Tuning a minibinder against the thioesterase THEM4

The target, acyl-coenzyme A thioesterase THEM4 from Synergistota: MEKMPRSRGCFVCGSPEENRRSLGVEIFWNEEENRTEIRIHPDPTWCGYEGIVHGGIIASVFDDAMAWAVRKTIGSWAVTGEMSVRYLRPVQEGKEYVVEGRVDRLSGRKITTAARMADCSGKTVAEATALFIRMPGGGS

The starting binder, 87 residues long: GKLMKEALALLREIVNKYFDEDDDDEDDFIEFEKREKEEDGKKKPYIYIRLRFKLKSGKMVDLEYDYRKNDPDNNKFIEKLRELLKQ

A model of the two together, with the target as the first chain:
């Protein structure tokens, strides 16, 4: 899988050296399945309730996974217009999870995306959909 | 691998050249969907791609393709995308 570069200063995939609050996750592109892939191993600094990862942290990882899928599929950056997250099971510190993001549809400036987080057994623990808006003149 | 990267690059060029960014009726679009098809008792994944847009001549293109790993028809899809970019 191709490793994505770190977005400068990003809270999710940015280098901790450039943003000490970054989660520092590494994002990969799975060409065969046309999706991003992120492996996370949450630590106590990700938690809202003791031992339980904050829902906002989960949402931020989904957002970045889908944003990179937009970058890889469409070739441009976009801003999140809306996101819906469904939390199905608690995400726990000290366990490993896989996050994936994909583009479902592009029309005009609207890009529809979806994301999923699974535990080590492959069971879905959370999922998201989002609408991204393509930046004017963006493409690289 | 390599062919999917090239297909995405060509699709981006089509979007840049032909799609109307202000199209409120959403006539121009690209869709992607992961699908499976059973062959010889085994499930084989593929990526469904649908591409709809208007050529400079005004002719509507509505193209569907099932992108499978190592399928020789993938080259024909790539060549079709290149041909559309010339119109």
């Amino acid at each position: 899988m191709e490793k994505m570069p770190r977005s400068r200063g990003c809270f999710v995939c940015g280098s901790p050296e450039e943003n000490r609050r970054s989660l520092g996750v590494e994002i990969f592109w799975n060409e065969e399945e046309n999706r991003t892939e992120i492996r996370i191993h949450p630590d106590p600094t990700w938690c809202g309730y003791e031992g339980i990862v904050h829902g906002g942290i989960i949402a931020s990882v989904f957002d970045d996974a889908m944003a990179w899928a937009v970058r890889k599929t469409i070739g441009s950056w976009a801003v999140t217009g809306e996101m819906s997250v469904r939390y199905l099971r608690p995400v726990q510190e000290g366990k490993e999870y896989v996050v994936e993001g994909r583009v479902d549809r592009l029309s005009g400036r609207k890009i529809t995306t979806a994301a999923r987080m699974a535990d080590c057994s492959g069971k879905t623990v959370a999922e998201a959909t989002a609408l991204f808006i393509r930046m004017p003149g963006g493409g690289s | 691998g390599k062919l999917m990267k090239e297909a995405l690059a060509l699709l981006r060029e089509i979007v840049n050249k032909y799609f109307d960014e202000d199209d409120d009726d959403e006539d121009d679009f690209i869709e992607f969907e992961k699908r499976e098809k059973e062959e010889d008792g085994k499930k084989k994944p593929y990526i469904y791609i649908r591409l709809r847009f208007k050529l400079k001549s005004g002719k509507m293109v509505d193209l569907e393709y099932d992108y499978r790993k190592n399928d020789p028809d993938n080259n024909k899809f790539i060549e079709k995308l290149r041909e559309l970019l010339k119109q």

The site centres on a target strand running from Arg102 to Ser107. Around it lie the helical residues Lys72, Thr73 and Ile74, a basic patch with Arg109, Lys110 and Arg134, and an acidic loop from Glu31 to Glu33, followed by Asn34. The binder pairs its first strand with that target strand and lays its first helix alongside.

Every structure and effect described here comes from a computed prediction, and none has been measured. Each step alters the best design so far, called the reference. Changes always refer to the binder.

Q: What happens with R12Q in the first helix and D28T in the loop before the first strand?

A: Predicted binding is improved, and both changes enter the reference. Arg12 hydrogen bonds to the backbone of target Lys72 and rests on Ile74 and Gly75. Gln12 keeps all this and also packs against Thr73 and bonds to its backbone, so a neutral amide seems well suited to this helix end. Thr28 retains Asp28's backbone bond to target Ser107, while binder Asp25 gains bonds to target Arg105 and Ser107. Neither change can be credited alone.

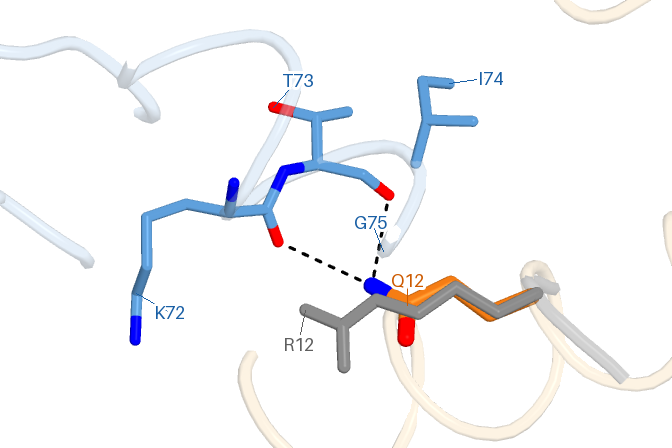
R12Q beside target Lys72, Thr73, Ile74 and Gly75, with the old side chain in gray, the new one in orange and target residues in blue. Dashes in these pictures mark polar contacts in a single prediction; the description keeps to bonds found in a majority of the models.

Q: How does the binder respond to E21L in that loop and I47E in the second strand?

A: Predicted binding is unchanged, so the reference stays. Leu21 gives up the glutamate's salt bridge to target Arg109 but bonds to it through the backbone and packs against Arg109, Arg134 and Pro136. Glu47 trades isoleucine's packing on target Glu33 and Asn34 for a hydrogen bond to Asn34 and a salt bridge to Arg102. Gains and losses may cancel.

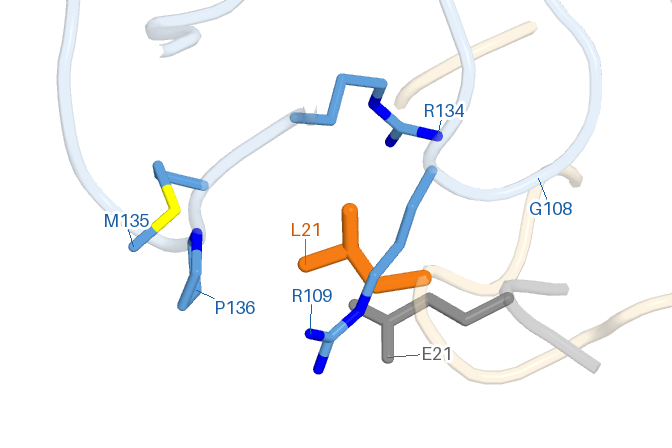
E21L near target Arg109, Arg134 and Pro136.

Q: What does E31I do in the first strand?

A: The modelled interaction gets weaker, and the change is dropped. Binder Glu31 both lies against target Arg105 and forms a salt bridge with it. Isoleucine keeps only the packing, and binder Glu21 also loses its bridge to target Arg109. Although isoleucine generally suits strands, the negative charge appears more useful here.

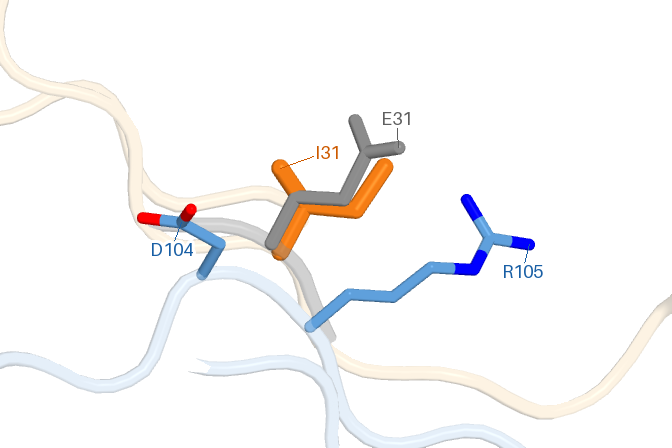
E31I with target Asp104 and Arg105.

Q: And E21K in the loop, together with I30V in the first strand?

A: Predicted affinity holds about level, and neither is kept. Lys21 loses the salt bridge to target Arg109 and settles against Arg134, despite their like charges. Val30 preserves the backbone pairing with target Leu106 and packs against it. A second replacement of Glu21 without a net cost suggests that its charge is dispensable.

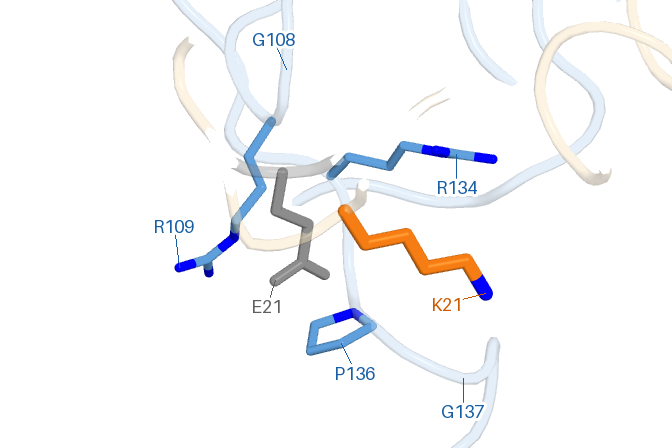
E21K near target Arg109, Arg134 and Pro136.

Q: What comes of K34P, further along the first strand?

A: This change is expected to enhance affinity, and it joins the reference. Lys34 forms a salt bridge with target Glu33, whereas Pro34 packs against Arg102. Proline often disrupts strands, but this position lies beyond the residues that pair with the target. It may help by stiffening the backbone or by removing a positive charge near the arginine.

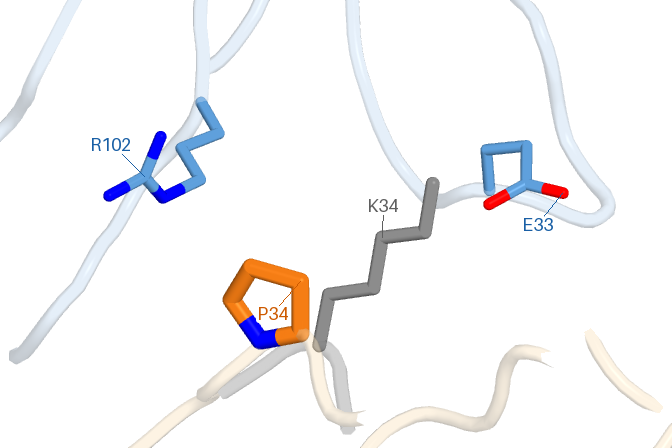
K34P with target Glu33 and Arg102.

Q: How does T28P fare, just before the strand?

A: Predicted binding is weaker, so Thr28 stays. Position 28 keeps its backbone bond to target Ser107. Binder Asp25 loses its backbone bond to target Arg105, but that also happened in steps with no net effect. The contacts offer no clear explanation, though proline may restrict the loop unfavorably.

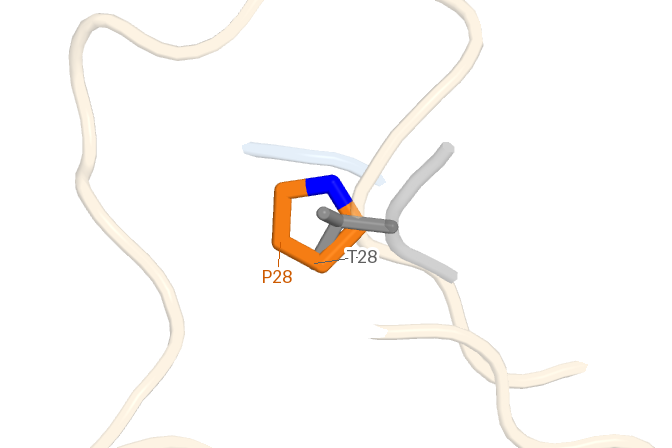
T28P, with no target residue near enough to be drawn.

Q: What is the effect of K2S, near the binder's N-terminus?

A: The modelled interaction is about as strong as before, and the change is set aside. Lys2 only grazes target Glu31, and Ser2 only grazes Glu31 and Glu32. Neither engages the acidic loop firmly in this design.

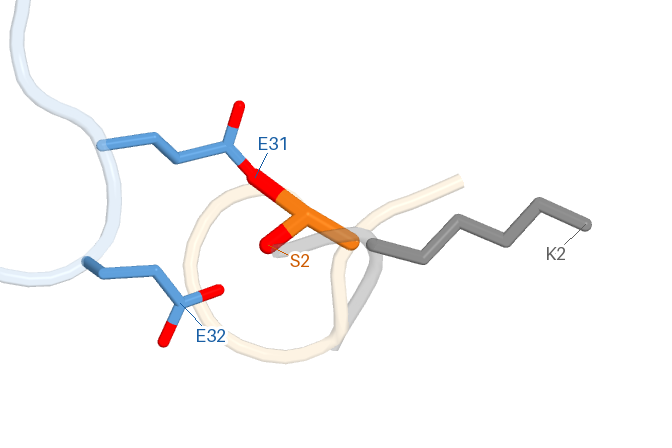
K2S near target Glu31 and Glu32.

Q: What follows from I30K in the first strand and I47M in the second?

A: Predicted binding is sharply reduced, and both are discarded. In the reference, Ile30 pairs its backbone with target Leu106, and Ile47 rests on target Glu33 and Asn34. The variant has no reliable placement, so its contacts are unknown. A charge beside the hydrophobic Leu106 is a plausible cause, given that valine was tolerated, but methionine could contribute.

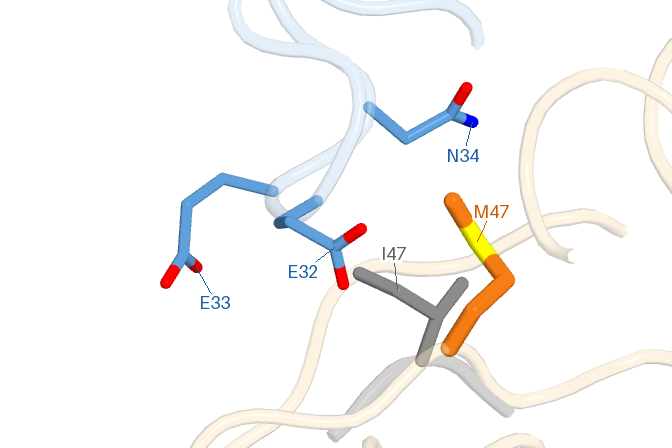
I47M near target Glu32, Glu33 and Asn34, with the variant laid onto the earlier design's pose.

Q: What about F29I in the first strand with K69N in a later loop?

A: The pair is expected to reduce affinity greatly and is not kept. Phe29 lies against target Arg105 and Ser107, and Lys69 against target Glu32. Again the variant cannot be positioned with confidence. Losing a flat ring beside the arginine may matter, as may losing a positive charge near the acidic loop.

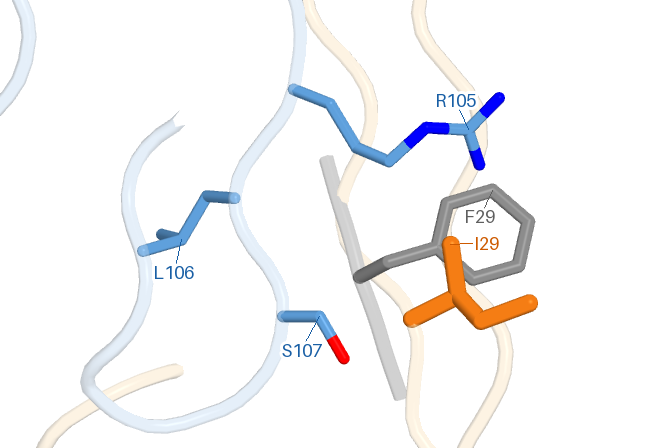
F29I with target Arg105, Leu106 and Ser107.

Q: How do N16Q in the helix and F32V in the first strand affect the design?

A: Predicted binding is much weaker, leaving the reference as it is. Asn16 only brushes target Arg134, and Gln16 finds no lasting partner. Val32 keeps the backbone pairing with target Asp104 but loses phenylalanine's packing on Thr73 and Val103. Binder Gln12 also loses its bond to target Thr73. The smaller side chain probably leaves a gap between the target's helix and strand, although this step does not isolate it.

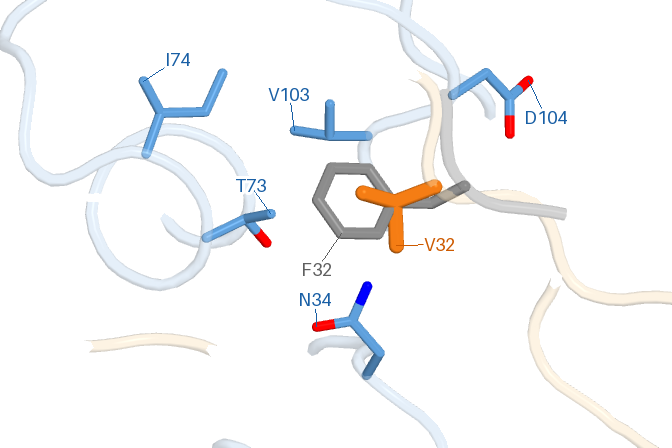
F32V among target Thr73, Ile74, Val103 and Asp104.

Q: What results from F19D, just after the helix, and I47L in the second strand?

A: The modelled interaction gets far weaker, and both are dropped. Phe19 packs on target Leu106, while Asp19 merely skims Gly108. Leu47 still touches target Asn34 but no longer Glu33. Binder Gln12 loses its bonds to the backbone of target Lys72 and Thr73. Replacing hydrophobic cover on Leu106 with a charge may unsettle the helix, though the two changes cannot be separated.

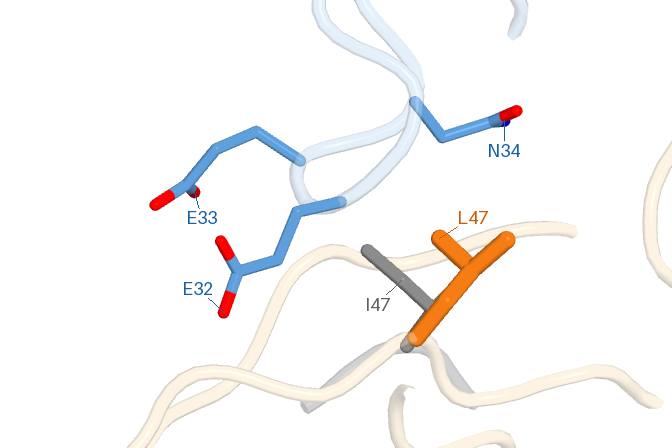
I47L near target Glu32, Glu33 and Asn34.

Q: What does V15I do in the helix?

A: Predicted binding is stronger, and Ile15 is carried forward. Val15 packs on target Leu106, and the slightly longer isoleucine reaches Ile74 as well. Binder Ile30 now also packs on target Leu106, and binder Asn16 gains a hydrogen bond to target Arg134. The extra carbon seems to fill out a hydrophobic cluster.

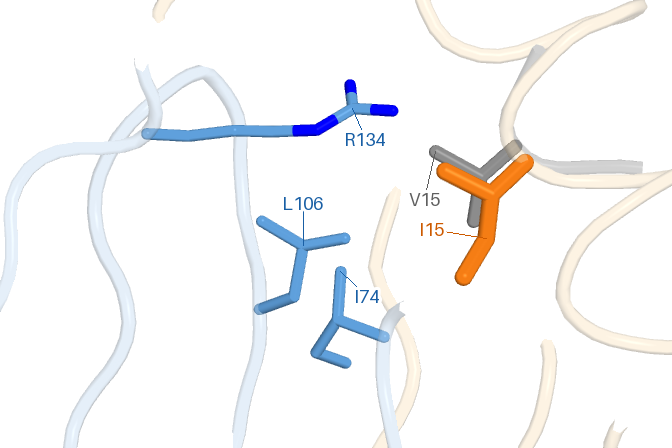
V15I with target Ile74, Leu106 and Arg134.

Q: And N16H, at the next position?

A: Predicted binding is essentially unchanged, so Asn16 remains. Histidine gives up the hydrogen bond to target Arg134 and makes only glancing contact with Ser140. That bond apparently adds little, which suggests that packing explains the previous step better.

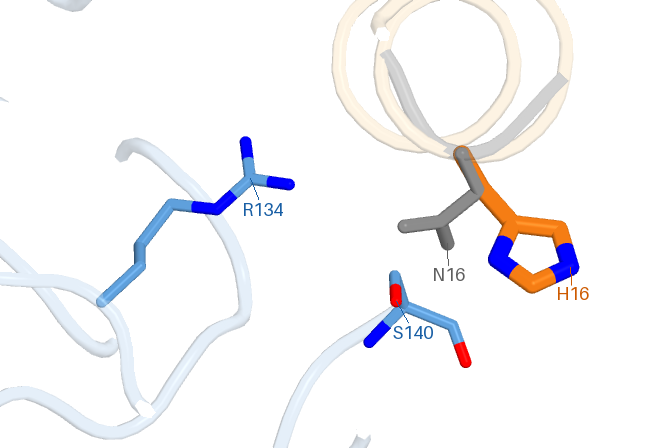
N16H near target Arg134 and Ser140.

Q: What happens when K2S is combined with D20S, in the loop after the helix?

A: Predicted binding is improved, and the reference takes both. Where Lys2 hardly meets target Glu31, Ser2 now packs against it and hydrogen bonds to Glu31 and Glu32. Position 20 stays marginal to target Gly108, but binder Asp23 gains a bond to the backbone of target Arg109 and packs on Lys110. K2S alone made no difference in an earlier reference, so the gain may depend on Ser20 reshaping the loop or on Ile15 being present.

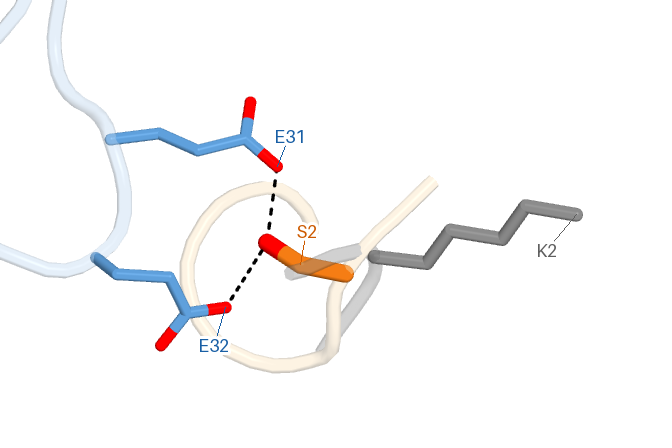
K2S beside target Glu31 and Glu32.

Q: How does the design fare with I15Y in the helix and E31Y in the first strand?

A: Predicted affinity falls steeply, and neither is adopted. Tyr15 keeps the packing on target Ile74 and Leu106, reaches Arg134 and bonds to the backbone of Gly108. Tyr31 rests on target Arg105 without the salt bridge, as Ile31 did. Binder Gln12 and Phe29 lose packing on target Gly75 and Ser107, respectively. The missing charge probably costs something, and the bulky Tyr15 may displace its neighbors despite its added contacts.

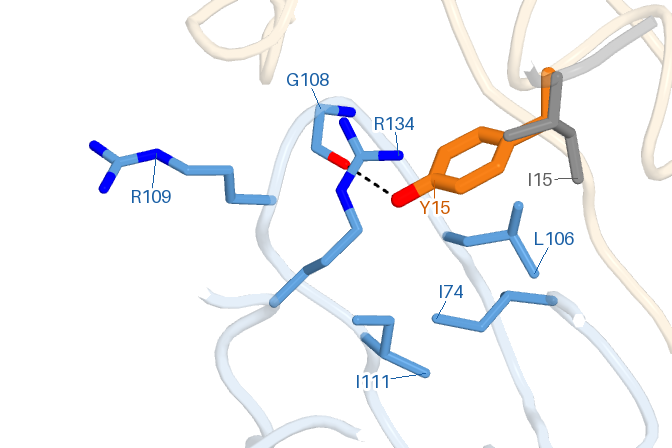
I15Y among target Ile74, Leu106, Gly108 and Arg134.

Q: What is the effect of F19Y, just after the helix?

A: Predicted binding is reduced, so Phe19 is retained. Phenylalanine packs on target Leu106, but tyrosine makes no stable contact with the target. Binder Ile30 also loses its packing on Leu106, and binder Asp23 its contacts with target Arg109 and Lys110. The added hydroxyl may be hard to accommodate in this hydrophobic spot.

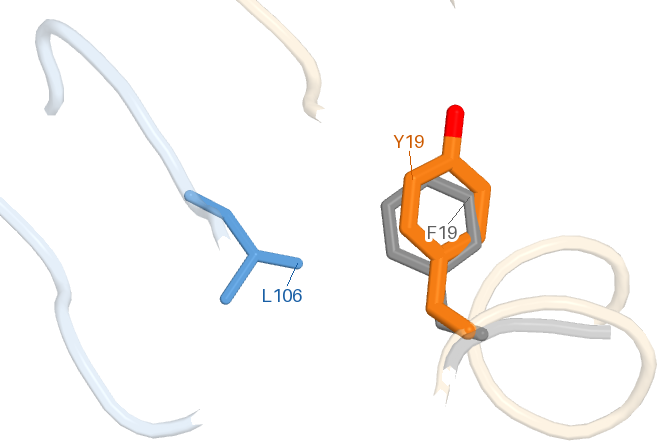
F19Y beside target Leu106.

Q: What do K5N and L8W do in the helix?

A: Together they are expected to reduce affinity considerably, and both are discarded. Position 5 only grazes target Glu31 with either residue. Leu8 lightly touches target Trp29, Asn34, Lys72 and Thr73, whereas Trp8 packs on Asn34. Binder Met4 loses its own packing there, and Ser2 and Gln12 lose bonds to target Glu32 and Thr73, respectively. The large ring may shift the helix, though an effect of Asn5 cannot be excluded.

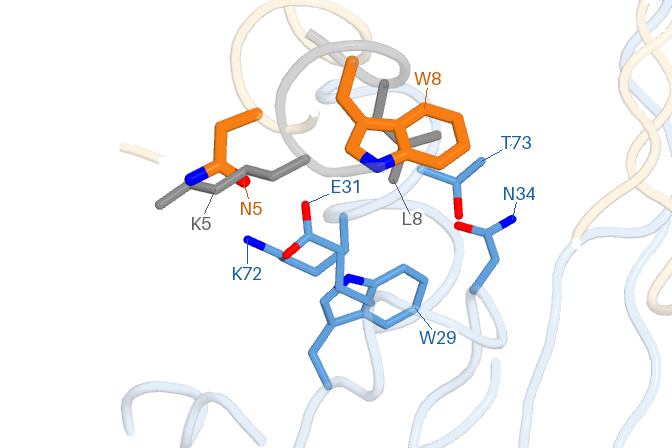
L8W and K5N near target Trp29, Glu31, Asn34, Lys72 and Thr73.

The best design overall carries K2S, R12Q, V15I, D20S, D28T and K34P. Its predicted binding is much stronger than that of the starting binder, and its interface is modelled with confidence.

Its sequence: GSLMKEALALLQEIINKYFSEDDDDEDTFIEFEPREKEEDGKKKPYIYIRLRFKLKSGKMVDLEYDYRKNDPDNNKFIEKLRELLKQ

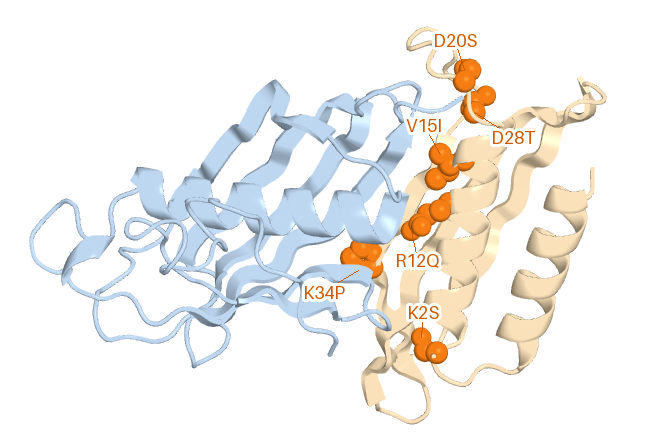
The final complex, with the target in pale blue, the binder in pale orange and the side chains that differ from the start as orange spheres.

The predictions favor a binder that pairs its backbone with target Asp104, Leu106 and Ser107, through positions 32, 30 and 28, and builds hydrophobic packing around that pairing. Ile15, Phe19 and a branched nonpolar residue at 30 cover target Leu106, with Ile15 also reaching Ile74. Binder Phe32 packs on target Thr73. Target Arg105 is well served by an acid at 31, with Phe29 alongside, and target Arg102 by Pro34. Small or neutral polar side chains fit at the edges, with Gln12 at the target's helix end and Ser2 at its acidic loop. Positions 16 and 21 appear more permissive.

The predictions argue against removing the acid at 31, adding a hydroxyl at 19 or placing proline at 28. With less certainty, because these changes came in pairs, they also disfavor charges at 19 and 30, smaller side chains at 29 and 32, and large rings at 8 and 15.